# Tuning a nanobody against a nucleoside 2-deoxyribosyltransferase

The starting design is a nanobody that sits across two helical stretches of a nucleoside 2-deoxyribosyltransferase from Alphaproteobacteria. Every structure and binding effect described here is inferred by computation, and none has been observed experimentally.

Target sequence: MRSIYLAGPDVFYPDGAQRLAAKADMVRAAGYLPIHAGVMAYPECDNRFATGCAISAVNELCLRGADILMANLTPLRGVGADTGTVFELAFMAALNRPIFGYTEDSRPHLQRIRDHYQADAMSDADGVLRSPDGLMVEHHDMTDNLMIDGAVSHRLGRILRPQFPDESPVDVFSRCLEIVIQKDDMVQRRLGKSYDTIPLPPANCP

Starting nanobody: QVQLQESGGGLVQAGGSLRLSCAASGSTSGIYIMGWYRQAPGKQREFVAISLGGATKYAGSVKGRFTISRDNAKNTVYLQMNSLEPEDTAVYYCNVVSTRGSYWGQGTQVTVSA

Predicted starting complex, target first:
């Protein structure tokens, strides 16, 4: 039975346990083993820092054992995805495992930047697109940072956004799981290549 | 709560066909997955088929012989079982997953004689 690691900021929400339980029920009914923070037994240590490190270590062990990543890339405390989720995504990308993404934020990346600054990004004298604070804005018709969209797109997935303003978070997750099911044979083939070594990058960048 | 009513089980000879139905009633809003599991005597309940949106998934032992379909307007899922073999003999359970939880039917017996 293949496992799905459910990454995302869900645990931070007041209803996080309920959110994760609903997603886990769907994953289990689809014939996958769900792995998520809500069912992990985390150690308590002598202090908060040591406890945090122990939680991190447990999560890394769970990632090493997981076959598939489903990542909730909804922004947390800013315009980008939760940094813990991005770490977990990068971890699975290094293992070259299947990665599927979804978000509850319907906006493409450029619009998230515009909304954050309450202003358009403008080209400077050199043609570089910049936000009002002078930082460069990358714009590749993506949902998040190009490293995130790229990692997902190279590994069978994409970042699904809501199709309609009132599409529920569970509906977006459901559509992502539908894609995982549809690609089940491709997942199996990729997993046959993933367990022995971390693959080298292609000789030519695509 | 969601109530599930299964029908269509029975006795059939090897090579025959049966069609199972499962109708969901009650609090049926937010149903995502409808599917079928089976349990032979002395064995664990095993996955048979599921439907989520336009996607379907089958156990390897039934692929090509069984077809799952659903009618979302009636909250009903079907299992068309063709080319039945004696090893398909089991109690078949309907499963529904919604925003409120996972629900199981009472089961319907399918018996395939040689």
């Amino acid at each position: 039975m293949r496992s799905i690691y459910l990454a995302g900021p869900d645990v931070f929400y007041p209803d996080g346990a309920q959110r994760l339980a609903a997603k886990a029920d769907m994953v289990r009914a689809a014939g996958y083993l769900p792995i998520h923070a809500g069912v992990m037994a985390y150690p308590e240590c002598d202090n908060r820092f040591a406890t945090g490190c122990a939680i991190s270590a447990v999560n890394e062990l769970c990632l090493r054992g997981a076959d598939i990543l489903m990542a909730n890339l909804t922004p947390l405390r800013g315009v980008g995805a939760d940094t813990g989720t991005v770490f977990e995504l990068a971890f699975m990308a290094a293992l070259n495992r299947p990665i599927f993404g979804y978000t509850e934020d319907s906006r493409p990346h450029l619009q998230r930047i515009r909304d954050h600054y309450q202003a358009d990004a403008m080209s400077d004298a050199d043609g570089v697109l910049r936000s009002p604070d002078g930082l460069m804005v990358e714009h590749h018709d993506m949902t998040d940072n190009l490293m995130i969209d790229g990692a997902v797109s190279h590994r069978l997935g994409r970042i699904l956004r809501p199709q309609f303003p009132d599409e529920s978070p569970v509906d977006v997750f459901s559509r992502c799981l539908e894609i995982v099911i549809q690609k089940d044979d491709m997942v199996q083939r990729r997993l046959g290549k993933s367990y022995d070594t971390i693959p080298l990058p292609p000789a030519n960048c695509p | 709560q969601v109530q599930l009513q299964e029908s269509g089980g029975g006795l059939v000879q090897a090579g025959g066909s049966l069609r199972l139905s499962c109708a969901a009633s009650g609090s049926t809003s937010g149903i995502y997955i409808m599917g079928w599991y089976r349990q032979a005597p002395g064995k664990q309940r095993e996955f048979v088929a599921i439907s989520l949106g336009g996607a379907t998934k089958y156990a390897g032992s039934v692929k090509g012989r069984f077809t799952i379909s659903r009618d979302n307007a009636k909250n009903t899922v079907y299992l068309q079982m063709n080319s039945l073999e004696p090893e398909d003999t089991a109690v078949y359970y309907c499963n529904v997953v919604s925003t409120r939880g996972s629900y199981w039917g009472q089961g319907t017996q399918v018996t395939v004689s040689a």

Numbering runs sequentially along each chain, without an antibody scheme. In CDR1, the binder's Y32 rests against the target's M26, V170, D171 and S174, hydrogen bonding to D171, while I33 touches M26 and A29. In CDR2, I50 contacts the target's A30, L52 lies against L177, E178 and I181, and A55 meets E178, I181 and Q182. The binder's G54 backbone hydrogen bonds to E178, and K57 to the backbone of A30. Framework residue Y37 and CDR3's V97 add contacts around the target's A29.

The starting design is the current lead until a trial beats it.

## G53->R

What does arginine do in place of this CDR2 glycine? Predicted binding is about unchanged. Glycine only grazes the target's E178, whereas arginine forms a salt bridge with D171, hydrogen bonds to its backbone and to S174, and touches R175 and E178. These extra contacts bring no evident benefit, and G53 stays.

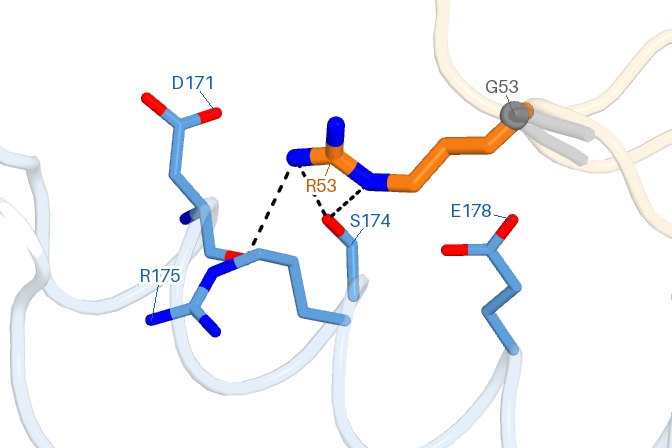
G53->R beside the target's D171, S174, R175 and E178, with the old side chain gray, the new one orange and target residues blue. Throughout, dashed lines are the polar contacts of just the one model drawn; the text counts only contacts that most of the models share.

## K57->L

Can leucine replace the lysine in CDR2? The mutation is predicted to diminish binding sharply. Leucine cannot donate lysine's hydrogen bond to the target's A30 backbone, and the variant has no reliable pose. The site probably needs a polar tip.

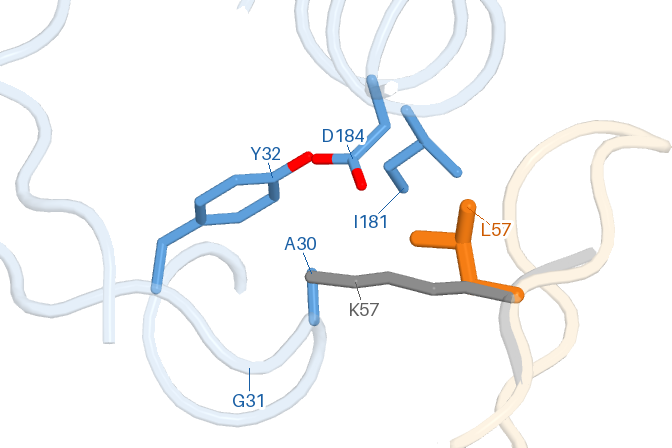
K57->L overlaid on the earlier pose, near the target's A30, G31, Y32, I181 and D184.

## L52->V

How does a smaller hydrophobic residue fare at position 52? It is far inferior by the score. Valine is shorter and may lose leucine's packing against the target's L177, E178 and I181 while offering nothing in return, though the modelled pose is too uncertain to tell.

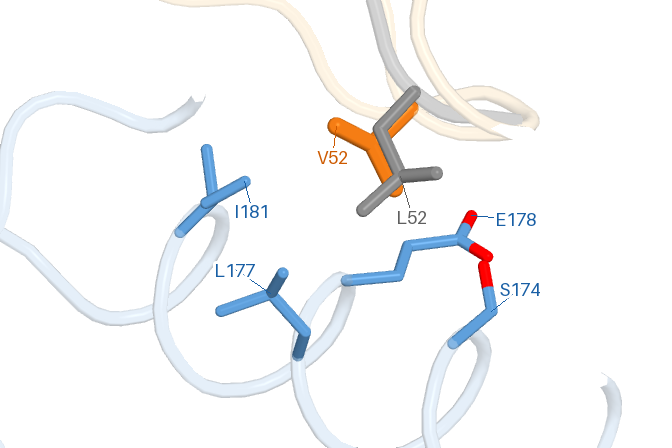
L52->V with the target's S174, L177, E178 and I181.

## L52->N + G101->R

What about asparagine there, along with arginine in CDR3? The pair is predicted to diminish binding greatly. Asparagine puts a polar amide where leucine met the target's L177 and I181, and arginine adds bulk where glycine scarcely reached D25. No dependable pose emerges, and either mutation could be responsible.

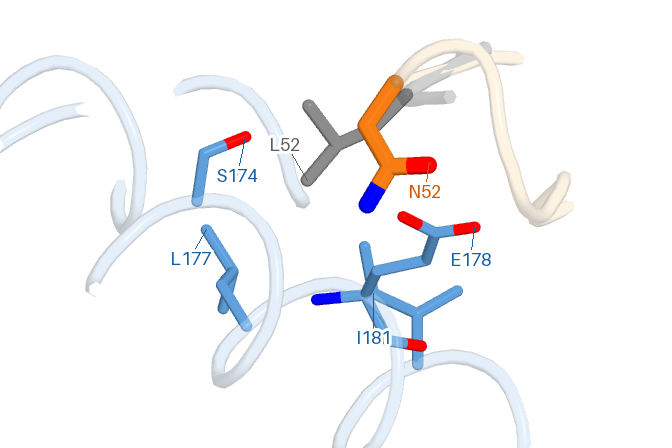
L52->N overlaid on the earlier pose, near the target's S174, L177, E178 and I181.

## I50->V + A55->K

Does CDR2 accept one shorter and one longer side chain? This variant is much inferior by the score, and its placement is uncertain. Valine may fall short of the target's A30, or lysine may crowd alanine's spot against E178, I181 and Q182. The trial cannot separate the two effects.

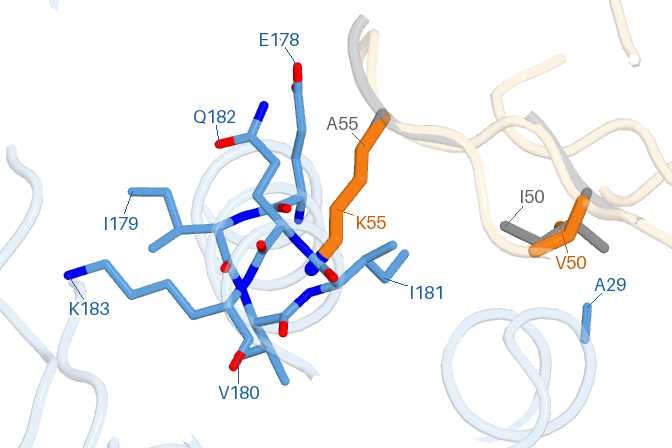
I50->V + A55->K overlaid on the earlier pose, with the target's A29, E178, I181 and Q182.

## I33->R

Does a charge suit position 33 in CDR1? Arginine is predicted to diminish binding severely, leaving no convincing pose. Isoleucine lies against the target's nonpolar M26 and A29, where a charged group would probably give up water without finding a partner.

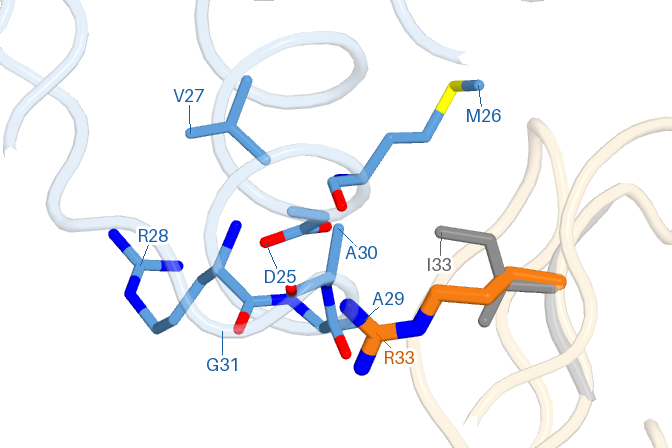
I33->R overlaid on the earlier pose, along the target's D25 to G31.

## I33->W + N95->V

How does tryptophan do there, paired with valine in CDR3? By the score, the combination is far inferior. Tryptophan may be too bulky for isoleucine's place against the target's M26 and A29, but valine also replaces an asparagine that brushes A29. With the pose unresolved, the cause stays open.

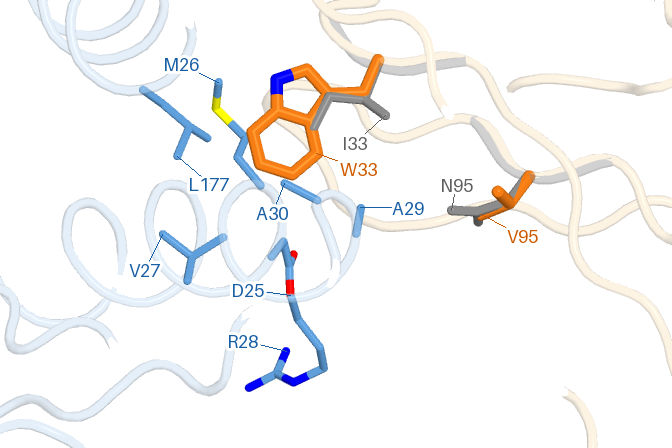
I33->W + N95->V overlaid on the earlier pose, near the target's D25 to A30 and L177.

## Y32->V

Can valine stand in for the binder's CDR1 tyrosine? A large drop in binding is predicted, and the pose becomes unreliable. Valine has neither the reach of the ring, which spans the target's M26, V170 and S174, nor a way to hydrogen bond to D171.

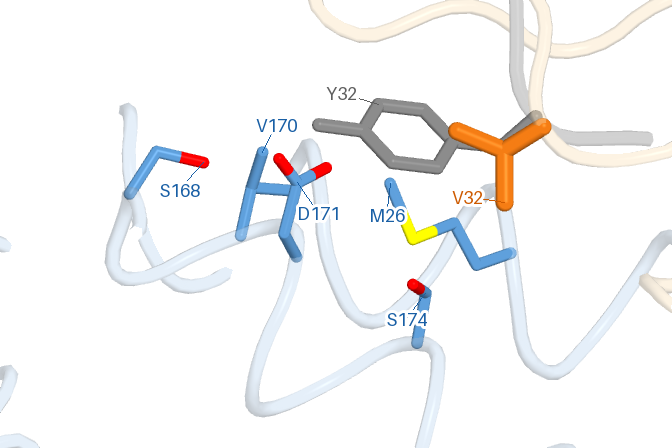
Y32->V with the target's M26, S168, V170, D171 and S174.

## Y32->F

What if the ring stays and only its hydroxyl goes? Phenylalanine is inferior by the score, though less drastically than valine. Its pose is also uncertain, but the result suggests that the polar link to the target's D171 matters in its own right.

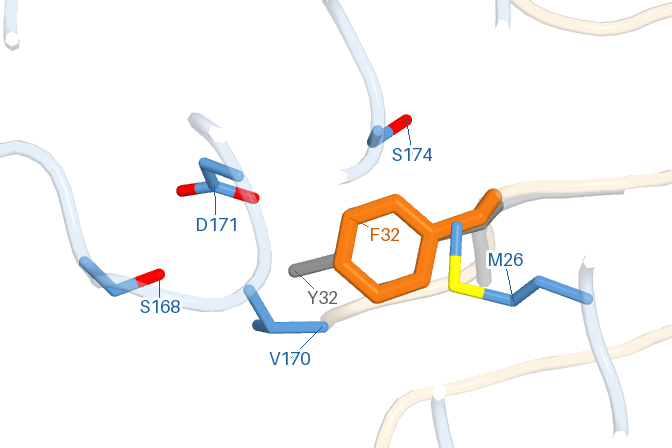
Y32->F with the target's M26, S168, V170, D171 and S174.

## L52->R

Is arginine a match for position 52? It is predicted to diminish binding steeply. It could in principle pair with the target's E178, yet no trustworthy pose appears. Its long, charged side chain may fit badly where leucine sits against L177 and I181.

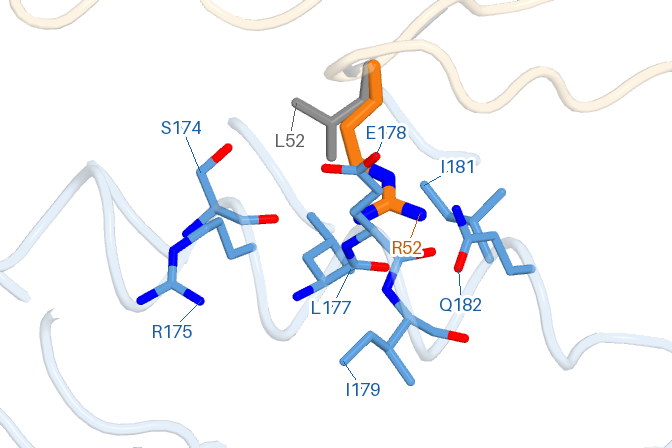
L52->R overlaid on the earlier pose, near the target's S174, L177, E178 and I181.

## L52->F

And a larger hydrophobic residue at the same position? Phenylalanine proves far inferior by the score, with no settled pose. Its rigid ring may not fit against the target's L177, E178 and I181, so nonpolar character alone seems insufficient.

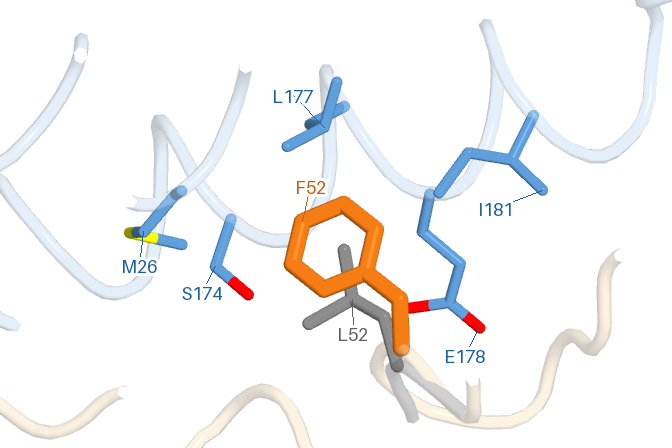
L52->F overlaid on the earlier pose, near the target's M26, S174, L177, E178 and I181.

## K57->R

What happens when the CDR2 lysine becomes arginine? The mutation is predicted to boost binding. Arginine keeps the hydrogen bond to the target's A30 backbone and adds one to the G31 backbone. It also packs against and hydrogen bonds to the target's own Y32, and forms a salt bridge with D184.

Its broad guanidinium group can serve several partners at once, which apparently outweighs the like charge of the target's R2 nearby and a lost contact between the binder's V97 and the target's A29. This variant becomes the current lead.

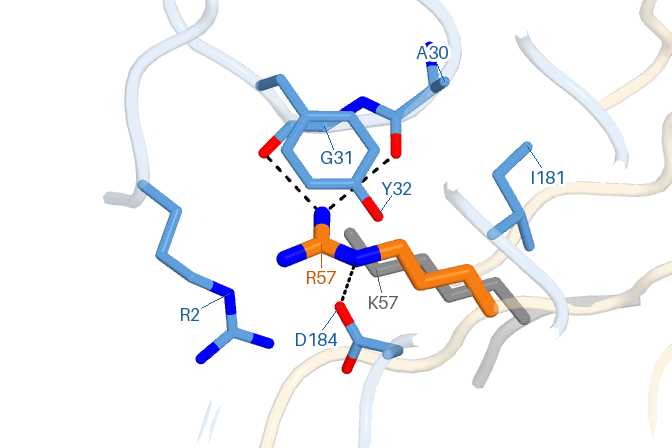
K57->R among the target's R2, A30, G31, Y32, I181 and D184.

## A55->P + R57->S

How do proline and serine fare together in CDR2? They are predicted to diminish binding heavily, and the pose is no longer dependable. Serine is too short to reproduce arginine's network from the target's A30 to D184, while proline could distort the loop beside I181 and Q182. Both may contribute.

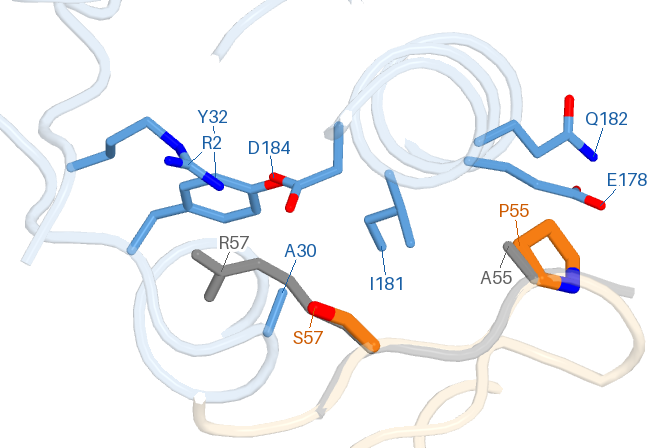
A55->P + R57->S overlaid on the earlier pose, near the target's A30, Y32, I181, Q182 and D184.

## A55->V

What does valine alone do at position 55? It is roughly level with the current lead by the score. It keeps alanine's contacts with the target's I181 and Q182 and adds E178. The binder's R57 now touches I181 and V97 regains A29, but G54 loses its backbone hydrogen bond to E178. The changes may cancel out, and A55 stays.

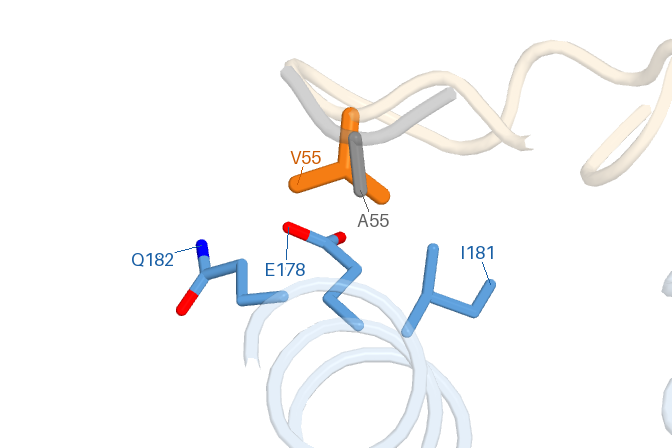
A55->V with the target's E178, I181 and Q182.

## I33->M

Does methionine suit position 33? It is superior by the score. It retains the contacts with the target's M26 and A29 and extends to A30 and L177, plausibly because a flexible, unbranched chain can follow this nonpolar surface. The binder's I50 also gains contact with A29, although Y37 loses its hydrogen bond to that residue's backbone. M33 joins R57 in the current lead.

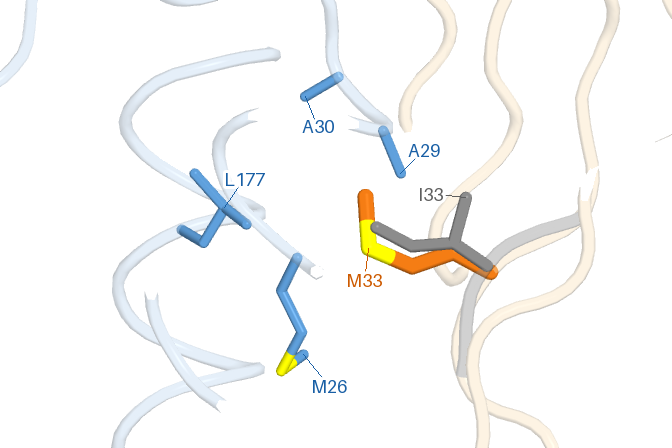
I33->M with the target's M26, A29, A30 and L177.

## Y32->R + L52->T

What comes of arginine in CDR1 combined with threonine in CDR2? Together they are predicted to boost binding. Arginine keeps tyrosine's contact with the target's V170, gives up M26 and S174, and forms a salt bridge with D171. Threonine trades leucine's packing for a hydrogen bond to E178.

Both now address acidic residues, which may explain why they fare differently from phenylalanine at 32 or valine at 52. Neither is tested alone, so the credit belongs to the pair, and both enter the current lead.

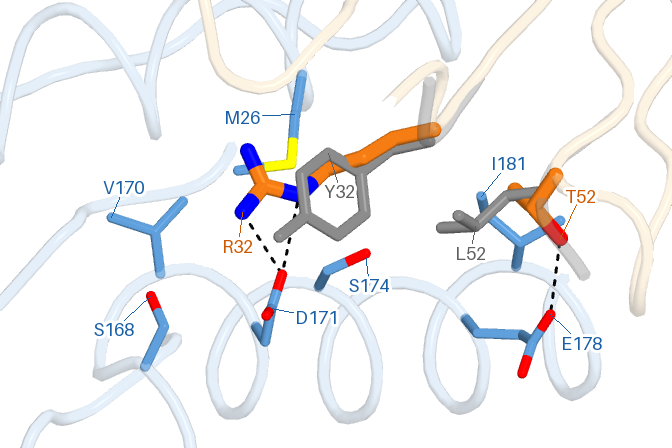
Y32->R + L52->T with the target's M26, V170, D171, S174, E178 and I181.

## I50->H

Can histidine take over at position 50 in CDR2? It is far inferior by the score and yields no credible pose. Isoleucine rests on the target's A29 and A30, whose methyl groups are probably poor company for a polar ring. I50 stays.

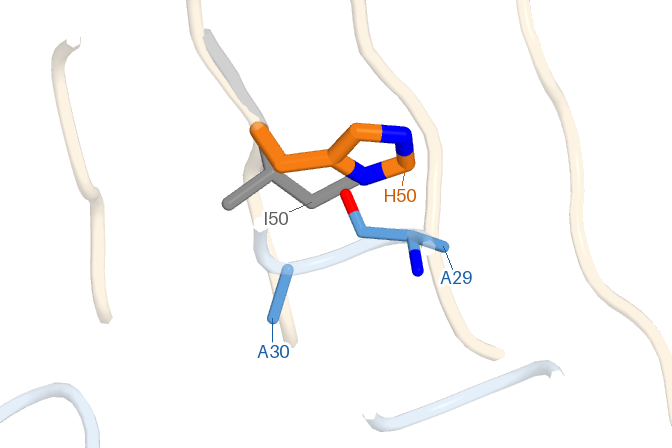
I50->H near the target's A29 and A30.

## What this target wants from a binder

The best design carries Y32->R + I33->M + L52->T + K57->R. It is far superior to the start by the score, and its interface is predicted with confidence.

Final nanobody: QVQLQESGGGLVQAGGSLRLSCAASGSTSGIRMMGWYRQAPGKQREFVAISTGGATRYAGSVKGRFTISRDNAKNTVYLQMNSLEPEDTAVYYCNVVSTRGSYWGQGTQVTVSA

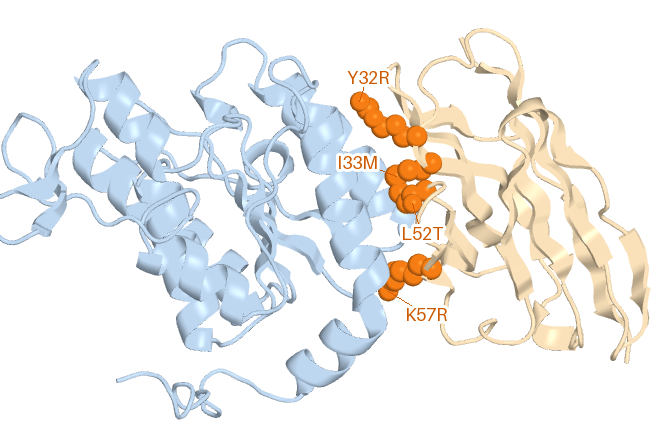
The final complex, with the target pale blue, the binder pale orange and side chains that differ from the start shown as orange spheres.

The predictions favor a nonpolar center flanked by polar anchors. The binder's M33 and I50 cover the target's M26, A29 and A30, with framework F47 against A30 and G31. Flexible or aliphatic side chains suit this patch, while arginine at 33 and histidine at 50 are best avoided.

Around that center, position 57 favors arginine, which reaches the target's A30 and G31 backbone, Y32 and D184. The binder's position 32 favors a long side chain with a donor for D171. Position 52 is selective: leucine serves, as does threonine bonded to E178 when R32 accompanies it, but valine, phenylalanine and arginine fare poorly. Alanine or valine suffices at 55, and framework K63 adds a salt bridge to the target's D185.

Above all, the predictions argue against removing the polar groups at binder positions 32 and 57, and against assuming that extra contacts, like those of arginine at 53, mean tighter binding.